Side-chain replacements in a nanobody modelled against a bacterial pleckstrin homology domain

The target was a pleckstrin homology domain-containing protein from Flavobacterium, and the sequence used may represent a single domain of it. The site combined a β-strand with a neighbouring helix near the C-terminus.

Target sequence: MFAVFIAIVTMFYFSLQDNQIEINDNIVKIKGNYGINLKTSEIKSIELVNELPKISIKTNGFALQTIKKGKFKTKNGENVKLFINSIKQPIIYITTNNNEKIYYSSKEKSNEEIFDQLKNEMKK

Starting nanobody (VHH): EVKLVESGGGLVQPGGSLRLSCAASGSNIRFKTMGWYRQTPGKQRDLVADITSGGGTKYGDSVKGRFTISRDNTKNTVYLQMNSLKPEDTAVYYCYGDTGNTRLYWGQGTQVTVSS

The two are predicted to dock like this:
């Protein structure tokens, strides 16, 4: 009971932590639970957007209030990967050559500054 | 959905010419800057040329005087005229479009091979 409770609380705690993002050497790494690695050569577009698409279901992820991480399906039936750590705007929207759709928002860092770093890395 | 569609790549002999085209499709997006980068395997992308909607141009040092960039704002299309091609110009050429601060798009790339 006690050890299981601590394990559950610990896993919950880490799911609430901001996803750190590393942008260097032609790699974009989103760390943490459900994290991903992308080569900049795999990225088709990046955009700053002010809202998420409407989400219908969580297929494999974590969701609590405004925090959403992992794989979700939109109301229009599209698969998306979310790394939403706050309600802050703007949100970074990334599409890949394989038509993957990824939304990222940091709660602790400026999303505009992260976007500028990503844009600069894609132009290297 | 916005897509950048590249065309005009191919195989050419040294000293030859090619003209690349890149058209934006799928929306009425207006790009402030359109241009071209190129990449050889294992290397970073290099700026080839870009052009602003107002006609301002920038060229990479290795292509100045040989390549000419132009654009048609009404068709959302950018062109790269490549003259006096050298084996060193062999690369995948990527079109890009930048709206200034909120959106950046890349094409899928077109292969240019300069070989005898």
């Amino acid at each position: 009971m006690f050890a299981v409770f601590i394990a559950i609380v610990t896993m919950f705690y880490f799911s609430l932590q901001d996803n750190q993002i590393e942008i260097n050497d032609n790699i974009v790494k989103i760390k943490g639970n459900y994290g991903i690695n992308l080569k900049t050569s795999e990225i088709k577009s990046i955009e700053l957007v002010n809202e998420l698409p409407k989400i219908s279901i969580k297929t494999n992820g974590f969701a609590l209030q405004t925090i959403k991480k992992g794989k979700f399906k939109t109301k229009n039936g599209e698969n998306v990967k979310l790394f939403i750590n706050s309600i802050k705007q703007p949100i970074i929207y990334i599409t890949t050559n394989n038509n993957e759709k990824i939304y990222y928002s940091s709660k602790e860092k400026s999303n505009e500054e992260i976007f500028d770093q990503l844009k600069n890395e894609m132009k290297k | 959905e916005v897509k950048l569609v590249e065309s005009g790549g191919g195989l050419v002999q040294p000293g030859g010419s090619l003209r690349l085209s890149c058209a934006a499709s799928g929306s009425n997006i207006r790009f402030k800057t359109m241009g071209w980068y190129r990449q050889t395997p294992g290397k970073q992308r290099d700026l080839v040329a870009d052009i602003t909607s107002g006609g301002g141009t920038k060229y990479g040092d290795s292509v100045k005087g040989r390549f000419t960039i132009s654009r048609d704002n009404t068709k959302n299309t950018v062109y790269l005229q490549m003259n006096s091609l050298k084996p060193e110009d062999t690369a995948v050429y990527y079109c890009y479009g930048d709206t200034g601060n909120t959106r950046l798009y890349w094409g899928q790339g077109t292969q240019v091979t300069v070989s005898s």

All structures and changes in binding described here were computed, and none was measured experimentally. Residues are numbered sequentially along each chain rather than by an antibody convention.

In the starting model, the binder's Thr102, Leu104 and Trp106 formed backbone-to-backbone hydrogen bonds with Leu48, Ile46 and Lys44 of the target strand, respectively. The binder's Arg103 and Tyr105 engaged target Glu47, while its Asp98 paired with Lys119 and Lys123 of the target helix. Each mutant was made from, and compared with, the best design at that point, termed the baseline.

The first mutant carried N101K in CDR3, where the asparagine had only grazed target Leu48, Phe115 and Lys119. Predicted binding was much stronger, and the mutant became the baseline. The lysine made the same marginal contacts, but binder Asp98 now also packed against target Lys119. A subtle adjustment of the loop may have helped, although the lysine's own contacts did not explain the gain.

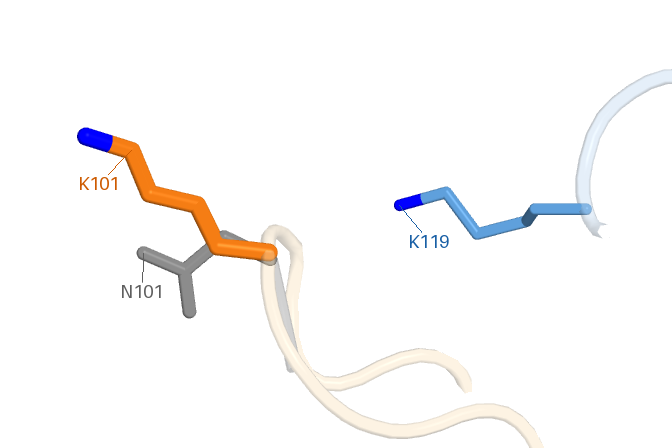
The N101K replacement beside target Lys119, with the old side chain in gray, the new one in orange and the target in blue. Here and below, any dashes link polar atoms that lie close in one sampled model; some don't hold up in repeat predictions, and the text doesn't count them.

G54S changed a CDR2 glycine that had no consistent contact with the target. Predicted binding was essentially unchanged, and the baseline was retained. The serine made no consistent contact either, as expected of a position outside the interface.

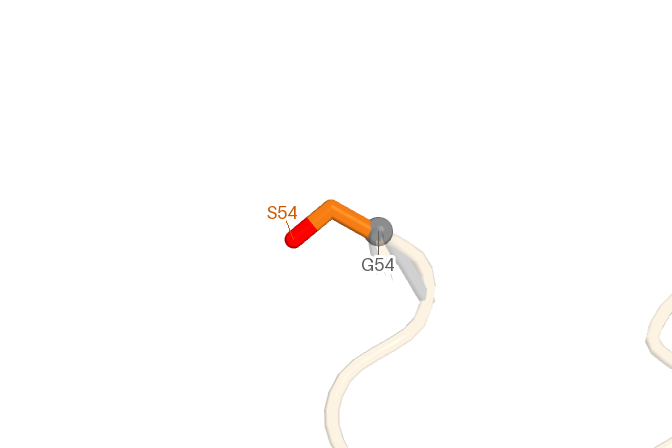
The G54S replacement, with no target residue near enough to be shown.

In L104I, the replaced CDR3 leucine had lain against target Ile46, Lys119 and Met122, spanning strand and helix. The mutant was predicted to bind much more weakly and was discarded. Isoleucine kept the backbone hydrogen bond and packing with target Ile46 but met Lys123 in place of Lys119 and Met122. Packing was also lost between binder Asp98 and target Lys119, and between binder Tyr105 and target Glu47. Branching at the β-carbon probably fitted this space poorly and disturbed the neighbouring residues.

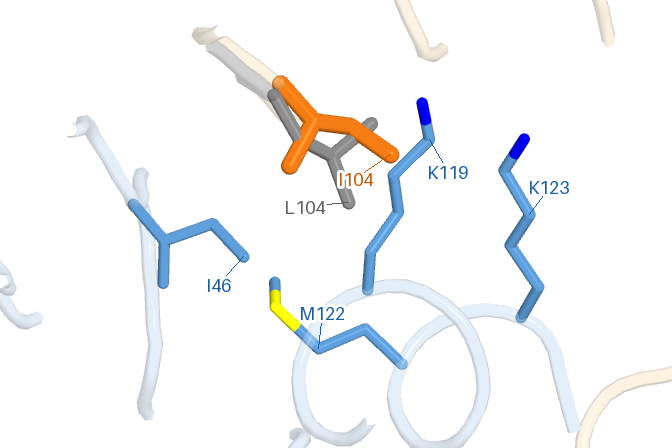
The L104I replacement among target Ile46, Lys119, Met122 and Lys123.

T102F replaced the CDR3 threonine that rested against target Leu48 and shared a backbone hydrogen bond with it. Predicted binding weakened sharply, so threonine stayed. Phenylalanine preserved both interactions, which left the loss unexplained by the contacts. Its ring may have been too bulky, or threonine's preference for an extended backbone may have mattered.

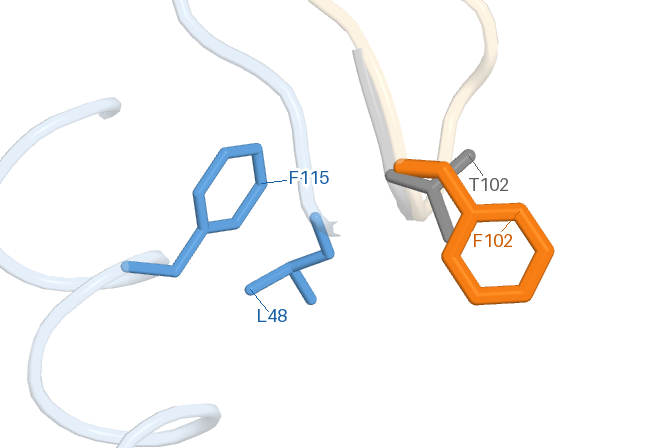
The T102F replacement near target Leu48 and Phe115.

D98E lengthened the CDR3 aspartate that packed against target Lys119 and Lys123 and formed salt bridges with both. Predicted binding was weaker, and the replacement was not kept. Glutamate retained the salt bridges without the packing. Binder Gln44 gained contact with target Lys124, but hydrogen bonds were lost from binder Tyr37 to the backbone of target Lys123 and from the binder's Gly100 backbone to target Lys119. The extra methylene apparently preserved charge pairing at the expense of the surrounding fit.

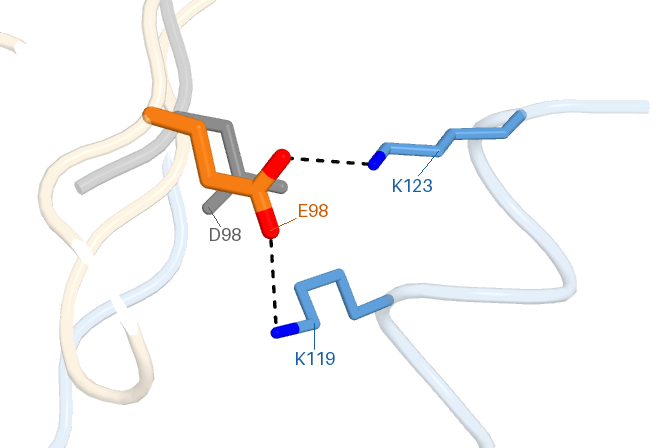
The D98E replacement with target Lys119 and Lys123.

The double mutant D98S/Y105L changed the same aspartate together with the CDR3 tyrosine, which lay against target Ser45 and Glu47 and hydrogen-bonded to the latter. It was rejected, with much weaker predicted binding. The binder could not be placed reliably, so no new contacts could be assigned. Loss of the charge, of the aromatic side chain, or of both may have been responsible.

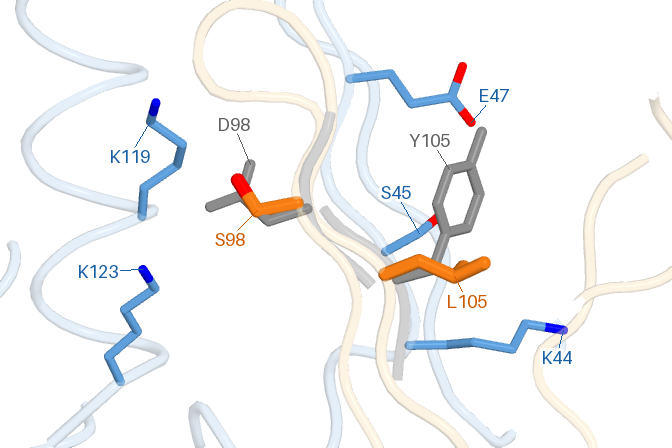
The D98S/Y105L replacements with target Lys44, Ser45, Glu47, Lys119 and Lys123.

D98Y put an aromatic residue in place of the aspartate that bridged target Lys119 and Lys123. Predicted binding was far weaker than that of the baseline, which was retained. No dependable binding geometry emerged. A large, neutral tyrosine presumably could not substitute for a compact carboxylate between positive charges.

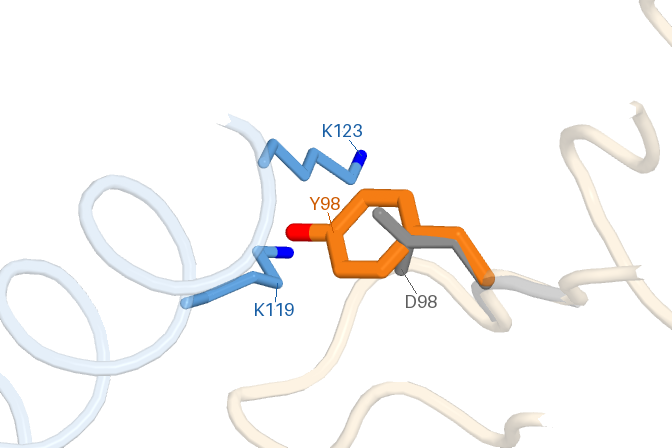
The D98Y mutant superimposed on the earlier design's pose, with target Lys119 and Lys123.

D98G removed the side chain that engaged those target lysines altogether. This mutant also showed much weaker predicted binding and was set aside. Its position on the target was uncertain. Since a minimal residue and a bulky one had both fared poorly, the missing negative charge was the simplest shared explanation, though glycine may also have loosened the loop.

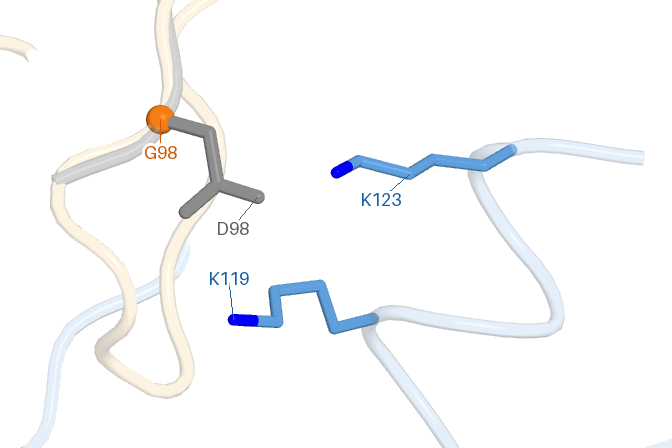
The D98G mutant overlaid on the earlier design's pose, with target Lys119 and Lys123.

D98S/R103L replaced the aspartate paired with the target lysines and the CDR3 arginine that packed against target Glu47 and formed a salt bridge with it. Predicted binding fell steeply, and the baseline stood. The model gave no trustworthy arrangement of the complex. Removing charged partners for both helix and strand was a likely cause, but the two effects could not be separated.

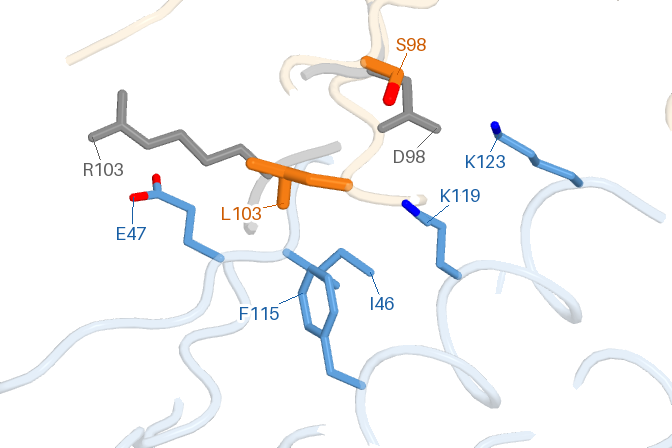
The D98S/R103L mutant placed on the earlier design's pose, with target Ile46, Glu47, Phe115, Lys119 and Lys123.

R30K/R103K exchanged two binder arginines for lysines. Arg30, in CDR1, had no persistent target contact, whereas Arg103 was the salt-bridge partner of target Glu47. Predicted binding was stronger, and both replacements entered the baseline. Binder Lys30 likewise made no persistent contact, and Lys103 packed against target Glu47 without the salt bridge. The contacts therefore offered no clear reason for the gain. A slimmer cation may have suited position 103, but neither replacement was tested alone.

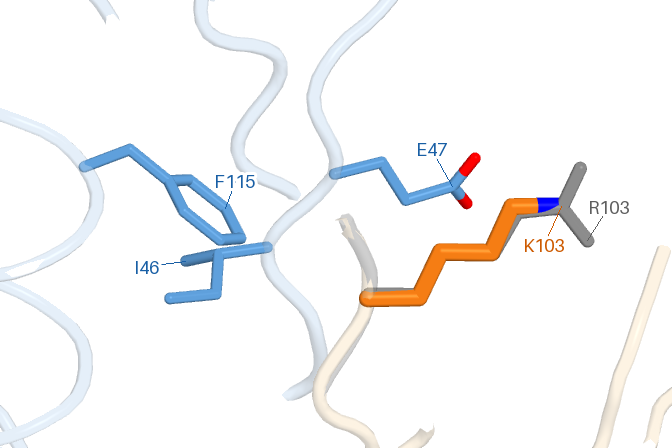
The R103K replacement near target Ile46, Glu47 and Phe115.

G100R/K101Q altered adjacent CDR3 residues. The glycine backbone had hydrogen-bonded to target Lys119, and the lysine had lightly brushed target Leu48, Phe115 and Lys119. The result was much weaker predicted binding, and the mutant was dropped. Its contacts could not be modelled with confidence. An arginine near target Lys119 could have caused repulsion or strained the turn, and the loss of the previously favourable binder Lys101 may have contributed.

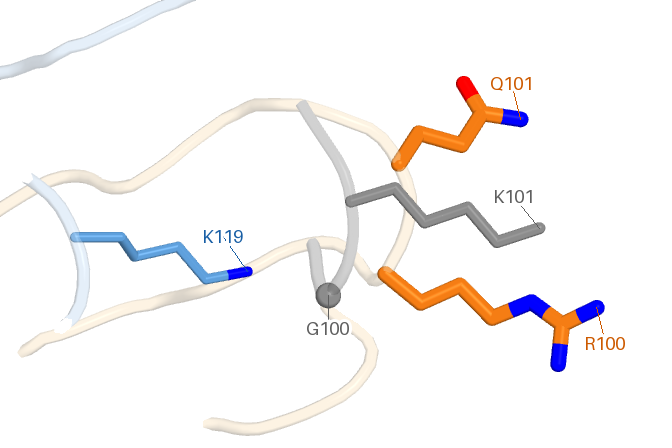
The G100R/K101Q replacements beside target Lys119.

Y105W enlarged the aromatic residue that covered target Ser45 and Glu47 and hydrogen-bonded to the glutamate. Predicted binding became much weaker, so tyrosine was kept. Tryptophan still lay against both target residues but lacked the hydrogen bond. This suggested that the tyrosine hydroxyl mattered, although the larger ring might also have fitted less well.

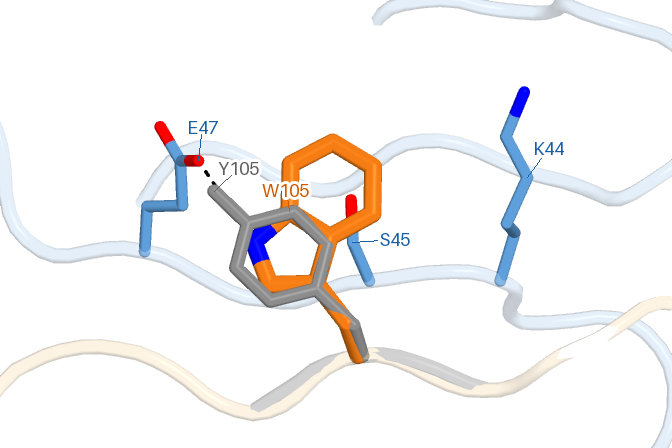
The Y105W replacement with target Lys44, Ser45 and Glu47.

K103I substituted a branched hydrocarbon for the binder lysine lying against target Glu47. The mutant was predicted to bind far more weakly and was not carried forward. No reliable placement was obtained. A long, positively charged side chain was probably better suited to the neighbourhood of this glutamate, even without a direct salt bridge.

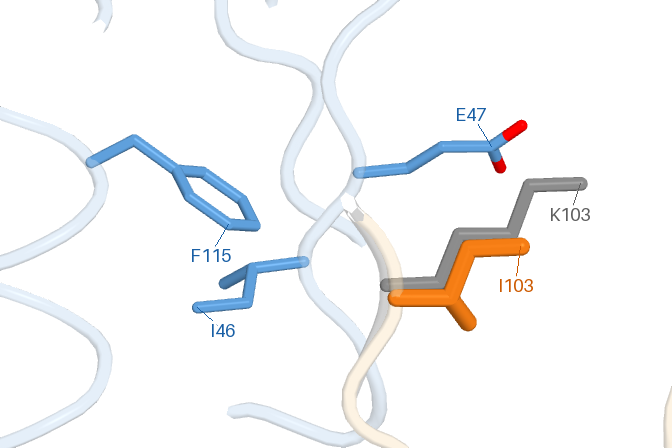
The K103I replacement near target Ile46, Glu47 and Phe115.

D98E was then tested in the updated baseline, where the aspartate packed against target Lys119 and formed salt bridges with Lys119 and Lys123. Predicted binding was again weaker, and aspartate remained. Glutamate kept only the salt bridge to target Lys123. Binder Gln44 gained contact with target Lys124, while binder Tyr37 lost its hydrogen bond to the backbone of target Lys123 and binder Tyr96 lost its packing against that residue. The repeated result suggested that side-chain length mattered as well as charge.

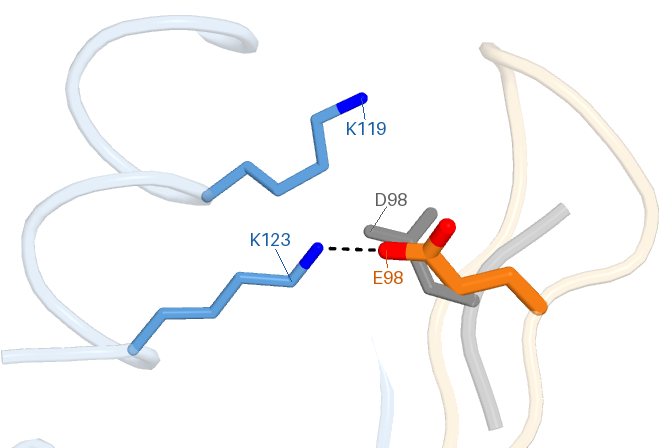
The D98E replacement beside target Lys119 and Lys123.

L104F introduced an aromatic ring where the leucine contacted target Ile46, Lys119 and Met122. Predicted binding strengthened, and this mutant became the baseline. Phenylalanine kept those contacts and the backbone hydrogen bond, and also reached target Lys123. Binder Gln44 gained contact with target Lys124, while the binder's Tyr37 hydrogen bond and Tyr96 packing with target Lys123 were lost. The same peripheral changes had accompanied D98E, so fuller packing by the ring between strand and helix was the likelier source of the gain.

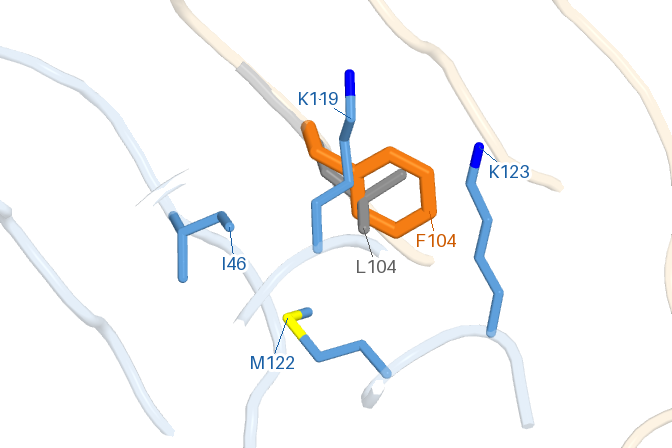
The L104F replacement among target Ile46, Lys119, Met122 and Lys123.

G100S/K103T replaced the glycine whose backbone bonded to target Lys119 and the lysine that contacted target Glu47. Predicted binding was much weaker, and neither replacement was adopted. Serine maintained the backbone hydrogen bond, whereas threonine only skimmed target Ile46, Glu47 and Phe115. Lost reach and charge at position 103 would agree with the K103I result, but a cost from replacing the glycine could not be excluded.

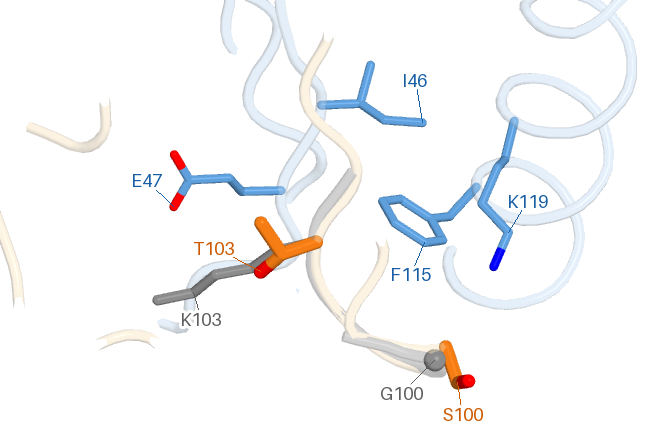
The G100S/K103T replacements with target Ile46, Glu47, Phe115 and Lys119.

The best design overall was R30K/N101K/R103K/L104F. Its interface was modelled with confidence, and its predicted binding was much stronger than that of the starting nanobody.

Final sequence: EVKLVESGGGLVQPGGSLRLSCAASGSNIKFKTMGWYRQTPGKQRDLVADITSGGGTKYGDSVKGRFTISRDNTKNTVYLQMNSLKPEDTAVYYCYGDTGKTKFYWGQGTQVTVSS

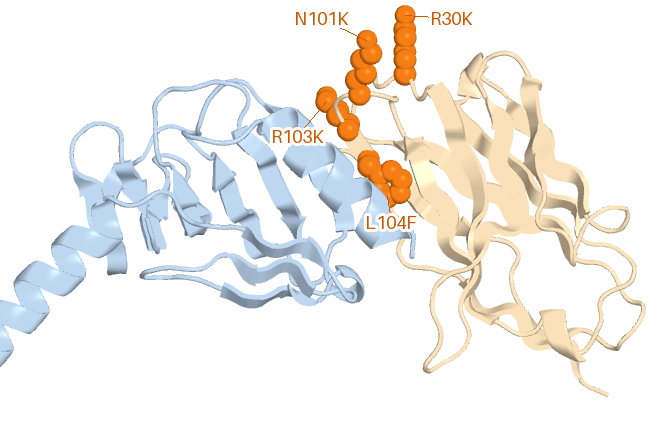
The final complex, with the target in pale blue, the binder in pale orange and the side chains that differed from the start as orange spheres.

Taken together, the predictions favoured a binder that paired its backbone with the target strand through positions 102, 104 and 106 while its side chains matched the nearby charges. Framework residues completed the final interface, with the binder's Glu1, Tyr37, Gln44 and Trp106 meeting the target's Lys44, Lys123, Lys124 and Met122, respectively. Toward the target helix, the preferred binder residues were a short, acidic aspartate at 98, between Lys119 and Lys123, and phenylalanine at 104, which outperformed leucine in spanning strand and helix. Around target Glu47, the models favoured a long cation at binder position 103 and a hydrogen-bonding tyrosine at 105. Lysine at 101 and threonine at 102 were also preferred, for less evident reasons, and glycine remained the safer choice at 100, although it was never replaced alone. The predictions argued against lengthening or neutralizing residue 98, placing β-branched residues at 103 or 104, and introducing phenylalanine at 102 or tryptophan at 105.